User: The target is a KaiB domain-containing protein.
Target sequence: MLLRRILRLVHPRPAVGKTRIELVLYVSAASSHTATARRNCEALLARFDQRRVRFEVCDISRHPDRAESDGICFTPVLMKKRPLPRAYVIGDLSNTAALMDLLVSCGVDPLR
Starting nanobody sequence: EVQLVESGGGLVQAGGSLRLSCVASGIDLADHNMAWYRQPPGNERDWVATIFPLAPAYADSVKGRFTVSRDNAKNTLYLQMNSLEPEDTATYYCWDNDREIWGQGTLVTVSS

Predicted structure:
Amino acid sequence: MLLRRILRLVHPRPAVGKTRIELVLYVSAASSHTATARRNCEALLARFDQRRVRFEVCDISRHPDRAESDGICFTPVLMKKRPLPRAYVIGDLSNTAALMDLLVSCGVDPLR
Amino acid sequence: EVQLVESGGGLVQAGGSLRLSCVASGIDLADHNMAWYRQPPGNERDWVATIFPLAPAYADSVKGRFTVSRDNAKNTLYLQMNSLEPEDTATYYCWDNDREIWGQGTLVTVSS
């Protein structure tokens, strides 16, 4: 809609309906588990509607202030930042059940 | 300033193939989470495929027929569409999940 494009310069107008789930995977370049965690997250999240799920990878060696403010004590860890309350899935996500349960609890299912 | 431009659409017979391109300007697509959607005439936009840096996923209706890929040197996302069916008739859009922007679309018409 034309009006929505104009309003993007000030504030994006939220869509009617469900909000985006915001996920951050915190990793460290030094960790032996980083590639595995990232691959496992991407494989699962790619099956979800990208308009409903925002996914970001944050390297704590490059962004230590973000890790501190978000309460990150180890890597790899996936944090659901939105919707509140925050939730964390620790480890390399080789078992995807926790992340799947988290997404379903937020009202999203894998796309067919 | 920042835009995605799809191309490669057209009229094709059932069973045929097309390759769609989505070229970005004003941004670097490397490591972005990207997706293809399509909007059949008179219908809502439907998910087609997602490509994360390490993993793709596909809607059941296109799995095995469509392949998503990217060429970071050309700042371009691709959708290879094989074995096209009349039900694939739609305007195809690329989506950059990191920037939350759409391309303008390219029309694909599949005749039987």

Advisor: All structures and binding outcomes here are computed predictions, untested by experiment.

User: What does N97D do in the binder's CDR3?

Advisor: Predicted affinity is far lower. N97 hydrogen-bonds to target R20, Q50 and the V53 backbone, whereas the aspartate design cannot be placed reliably. Aspartate adds a charge and removes a hydrogen-bond donor, either of which may matter. The starting sequence remains the template, meaning the best design so far, on which each mutation is made.

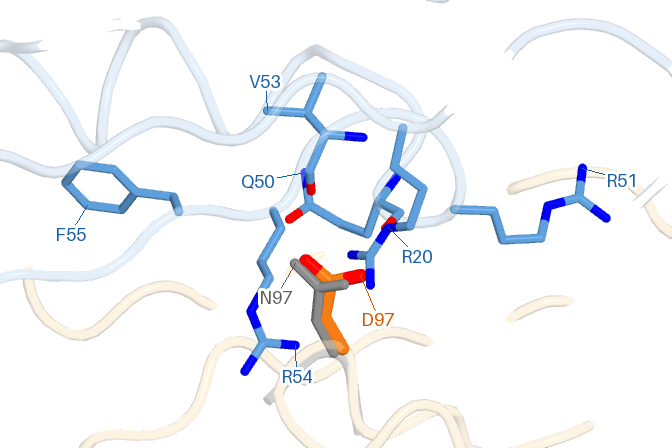
N97D laid onto the earlier pose, with the old side chain gray, the new one orange and target residues, including R20, Q50 and V53, blue. The close-ups each come from a single predicted structure, whose polar contacts are dashed; the text goes by what most predictions agree on, which may be fewer bonds.

User: What about A57R in CDR2?

Advisor: It ranks far worse. A57 rests against target A46 and R47, and with arginine no dependable binding mode emerges. A long, positive side chain may crowd this helix and repel target R47.

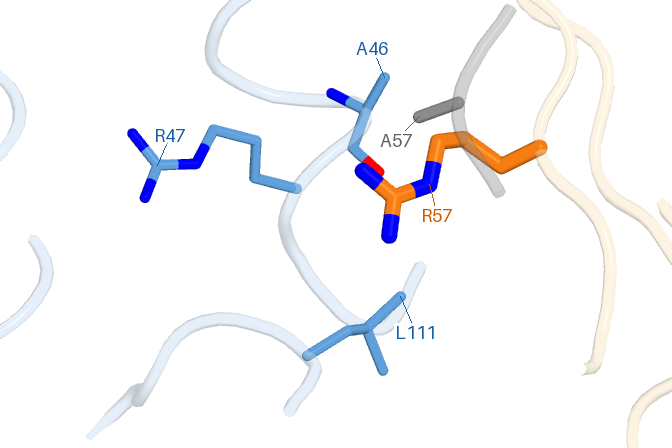
A57R beside target A46, R47 and L111.

User: And T50F, also in CDR2?

Advisor: The predicted effect is strongly negative. T50 fits against target A46 and Q50 and hydrogen-bonds to the A46 backbone. Phenylalanine cannot make that bond and is probably too large, though the model is too uncertain to show its contacts.

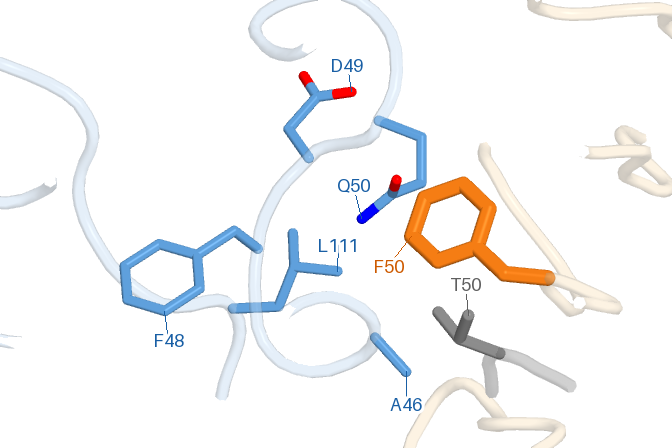
T50F among target A46, F48, D49, Q50 and L111.

User: How does N97P fare?

Advisor: It comes out far behind in the prediction, with no trustworthy complex. Proline lacks the amide that bonds to target R20, Q50 and V53, and its ring may also distort CDR3.

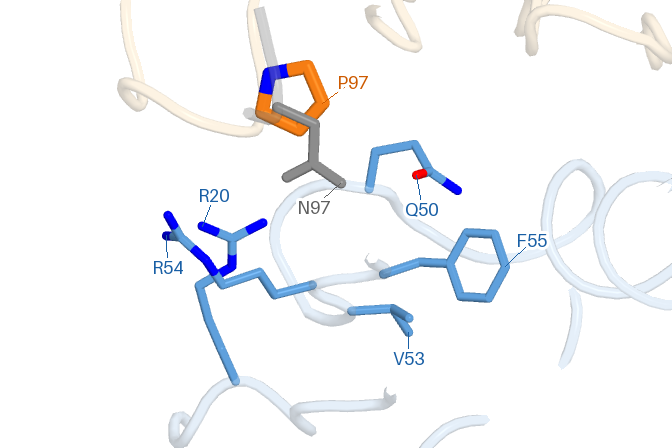
N97P near target R20, Q50 and V53.

User: What happens with L54Y in CDR2?

Advisor: This design ranks worse. Like leucine, tyrosine lies against target R38, R39 and E42 and bonds to E42 through its backbone. It also reaches target A35, so the contacts do not explain the decline.

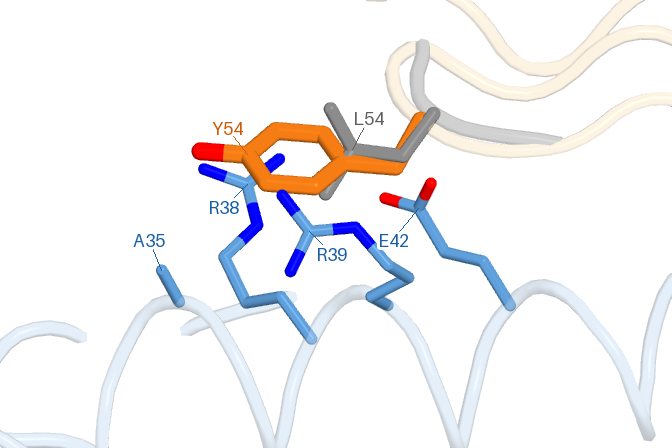
L54Y with target A35, R38, R39 and E42.

User: And F52M in the same loop?

Advisor: Predicted affinity is higher, and this design becomes the template. Methionine keeps phenylalanine's contacts with target E42, L45 and A46 but gives up Q50 and F55. Meanwhile, binder N97 gains a hydrogen bond to the target Q50 backbone. A flexible hydrophobic chain may let its neighbours settle better than a rigid ring does.

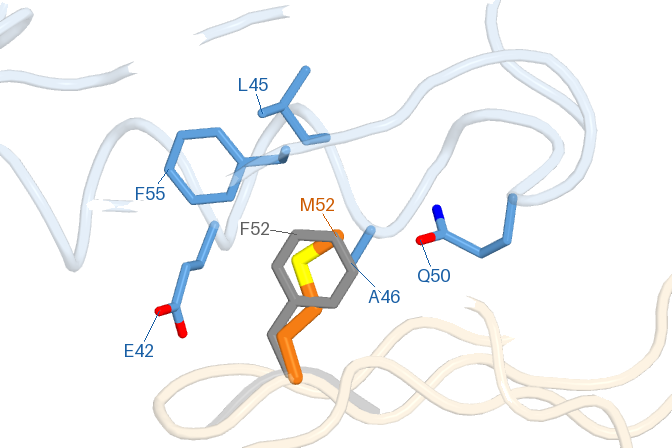
F52M with target E42, L45, A46, Q50 and F55.

User: What does N33K do in CDR1?

Advisor: It is predicted to be very harmful. N33 hydrogen-bonds to the backbone of target F55, while the lysine design finds no convincing placement. Lysine may be too long to reproduce that bond.

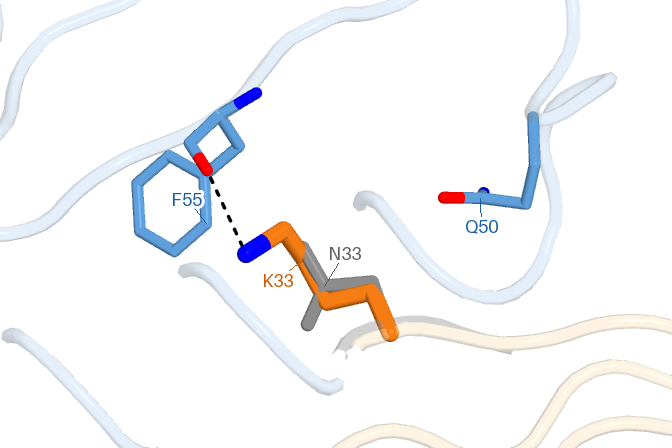
N33K near target Q50 and F55.

User: How about P53T in CDR2?

Advisor: It comes out behind in the prediction. Proline's packing against target E42 gives way to hydrogen bonds with that residue. However, binder N33 loses its bond to target F55, and binder A55 loses contact with target E42. Those losses may outweigh the local gain.

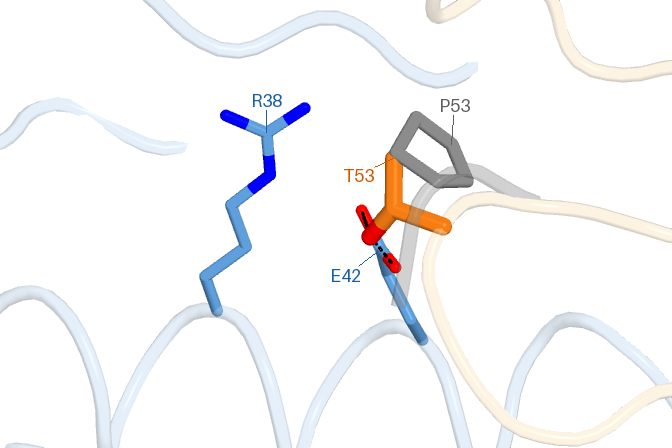
P53T beside target R38 and E42.

User: What is the effect of A57V?

Advisor: The predicted effect is negative. Valine touches target A46 and R47 as alanine does, but binder P53 and A55 both lose contact with target E42. The extra bulk seems to nudge CDR2 away from the helix.

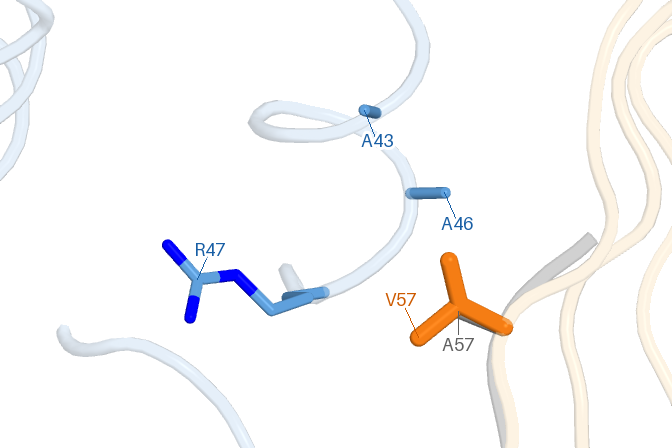
A57V near target A43, A46 and R47, with the old binder laid onto the new pose.

User: And L54D?

Advisor: Predicted affinity is much lower. Leucine covers target R38, R39 and E42, but aspartate makes no lasting contact. Binder M52 picks up target F55, while binder N97 loses a bond to target Q50. Despite the arginines, this patch seems to favor nonpolar packing along its side-chain stems, and target E42 may repel an acid.

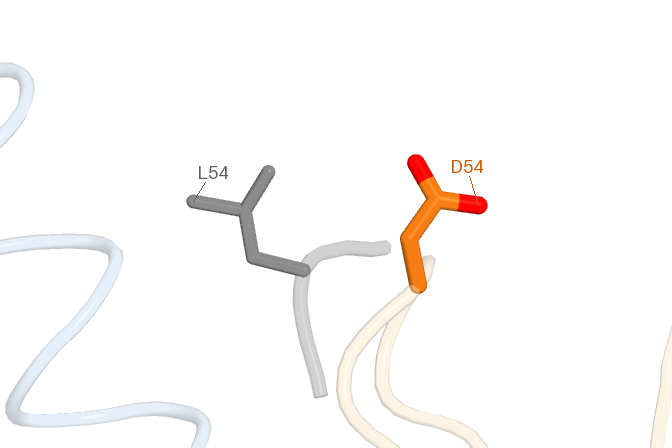
L54D, with the old binder laid onto the new pose and no target residue close enough to draw.

User: What about A35N in the binder's CDR1?

Advisor: It ranks far worse. Binder A35 sits against target Q50, and with asparagine the complex is too uncertain to interpret. There may be room for little more than a methyl group.

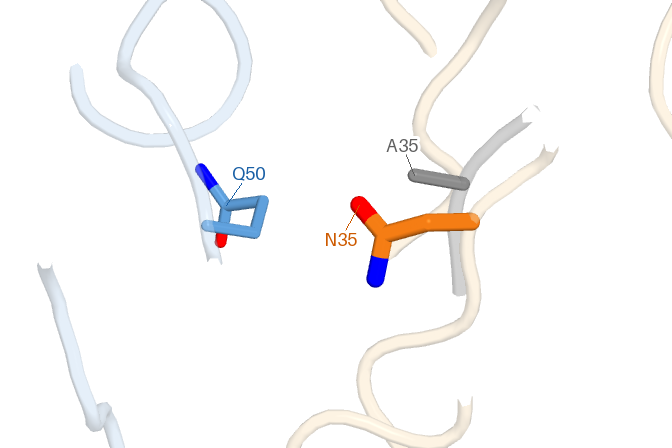
Binder A35N beside target Q50.

User: How does T50A compare with the template?

Advisor: It falls far behind in the prediction. Alanine still touches target A46 and Q50 but loses the hydrogen bond to the A46 backbone. Binder W47 also parts from target R112, and binder N97 loses a bond to target Q50. Together with T50F, this suggests that threonine's hydroxyl matters.

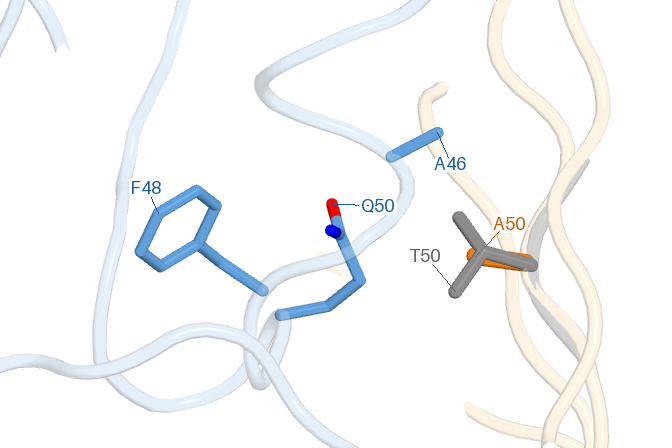
T50A with target A46, F48 and Q50.

User: What does N97K do?

Advisor: It is predicted to be harmful. Lysine still touches target Q50 and bonds to the Q50 and V53 backbones, but loses the bonds to the R20 and Q50 side chains. Binder N33 and Y37 lose their hydrogen bonds too. Its length and positive charge may sit poorly near target R20.

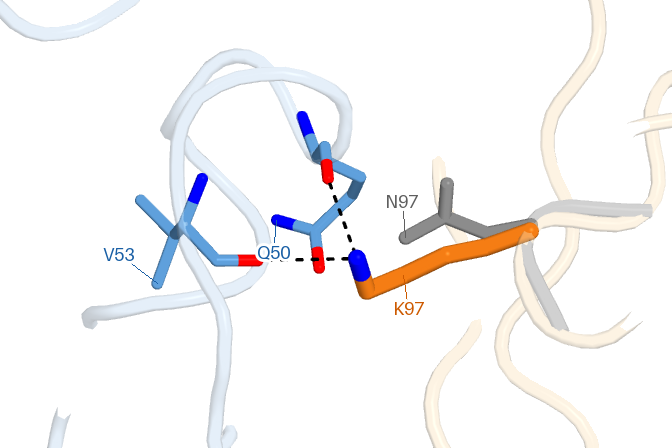
N97K near target Q50 and V53, with the old binder laid onto the new pose.

User: And P56A in CDR2?

Advisor: This design ranks better, so P56A joins F52M in the template. Both proline and alanine only graze target A46, but binder M52 now reaches target F55. The benefit may be indirect, with the loop relaxing once the proline ring is gone.

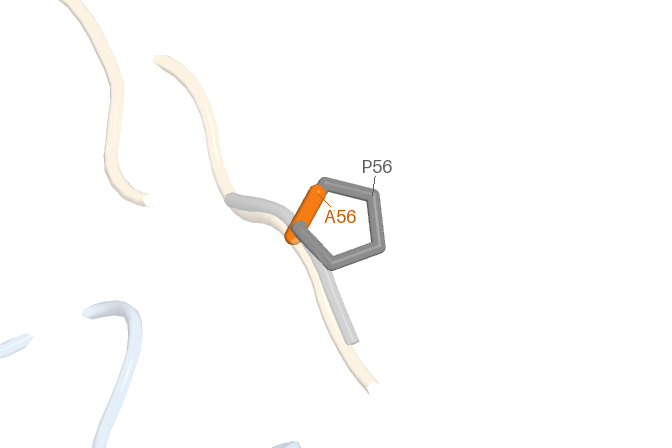
P56A, with no target residue close enough to draw.

User: How does N97L fare?

Advisor: The predicted effect is strongly negative. Leucine keeps contact with target Q50 but loses the hydrogen bonds to R20, Q50 and V53. Binder Y37 lets go of target Q50 and R51, and binder M52 of target F55, although binder A55 gains target A43. Packing alone appears insufficient in this polar spot.

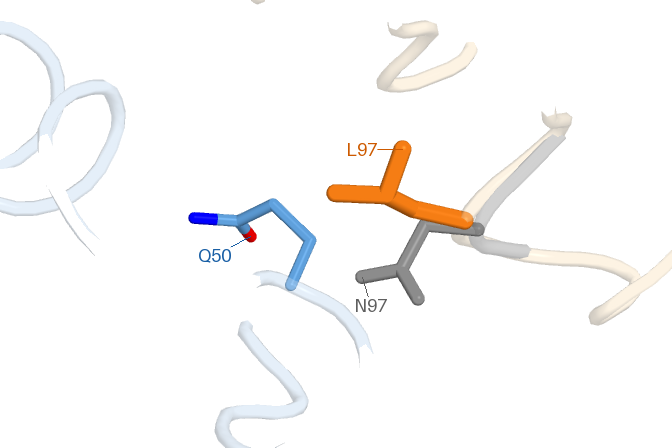
N97L beside target Q50, with the old binder laid onto the new pose.

User: What about A57L?

Advisor: It ranks far worse, and no reliable arrangement of the complex emerges. Alanine fits against target A46 and R47, and valine, leucine and arginine all trail it, which points to limited space.

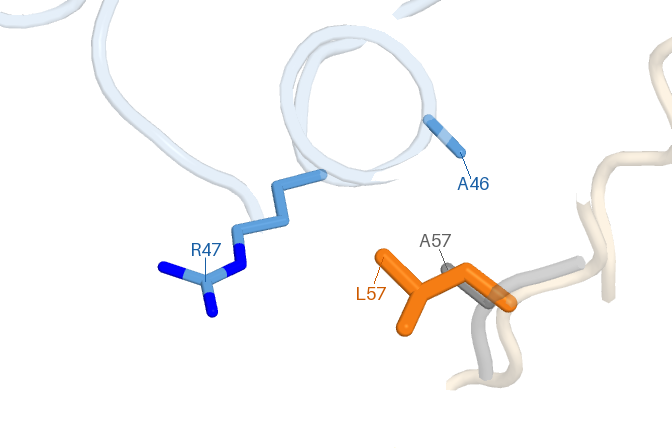
A57L beside target A46 and R47.

User: And N97S?

Advisor: It comes out ahead in the prediction and is carried into the template. Serine keeps the hydrogen bonds to target R20 and bonds to the Q50 side chain, giving up the Q50 and V53 backbones. Binder W95 now lies against target Q50 and bonds to its backbone, while binder M52 loses target F55. A smaller polar residue may make room for the tryptophan.

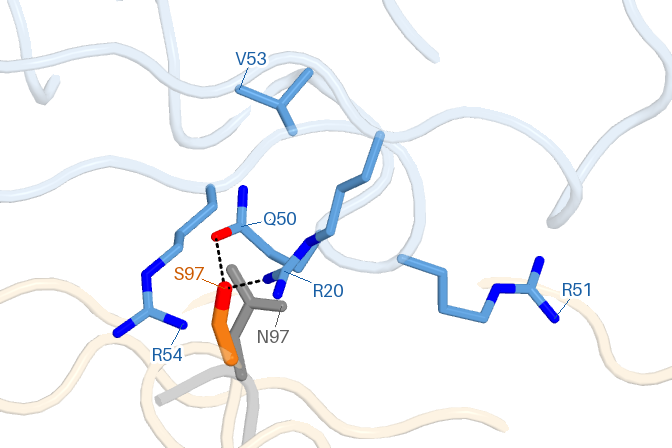
N97S among target R20, Q50, R51, V53 and R54.

User: What does P53A do?

Advisor: It is predicted to be harmless, ranking about the same, so the template keeps P53. Proline here only brushes target R38 and E42. Alanine adds a backbone hydrogen bond to target E42, while binder S97 loses its bond to target Q50, and these changes may cancel.

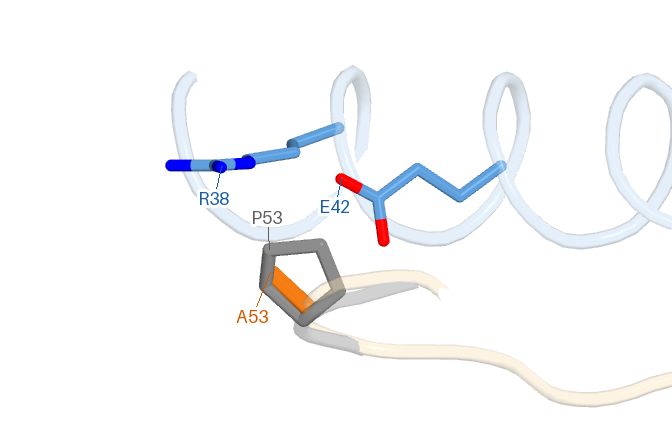
P53A beside target R38 and E42.

User: Which design is best overall?

Advisor: F52M+P56A+N97S, which ranks far better than the start and has a confidently predicted interface.
Its sequence: EVQLVESGGGLVQAGGSLRLSCVASGIDLADHNMAWYRQPPGNERDWVATIMPLAAAYADSVKGRFTVSRDNAKNTLYLQMNSLEPEDTATYYCWDSDREIWGQGTLVTVSS

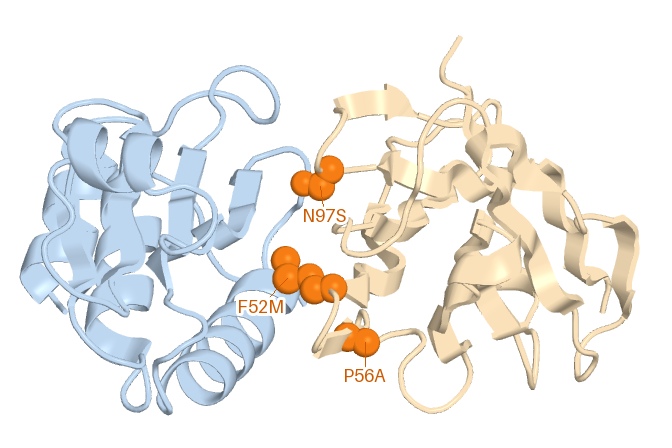
The whole final complex, with the target pale blue, the binder pale orange and the F52M+P56A+N97S side chains as orange spheres.

User: What does this target want from a binder?

Advisor: The predictions favor a CDR2 that fits closely along the target helix from R38 to R47. On the binder, that means threonine's hydroxyl at 50, a flexible hydrophobic chain at 52, leucine at 54 and alanines at 56 and 57. Position 53 accepts proline or alanine.

Around target R20, Q50 and F55, they favor a small, neutral hydrogen-bonding residue at binder 97, with alanine at 35 and asparagine at 33. Binder Y37, W95 and W102 pack against target R51, while binder E100 forms salt bridges with target R20 and R54. Binder W47 and D60 hold the target's C-terminal end. No mutation probes these aromatic and acidic residues directly.

The predictions argue against extra bulk at binder 35, 50 and 57, alanine at 50, lysine at 33, threonine at 53, aspartate or tyrosine at 54, and charged or nonpolar residues at 97.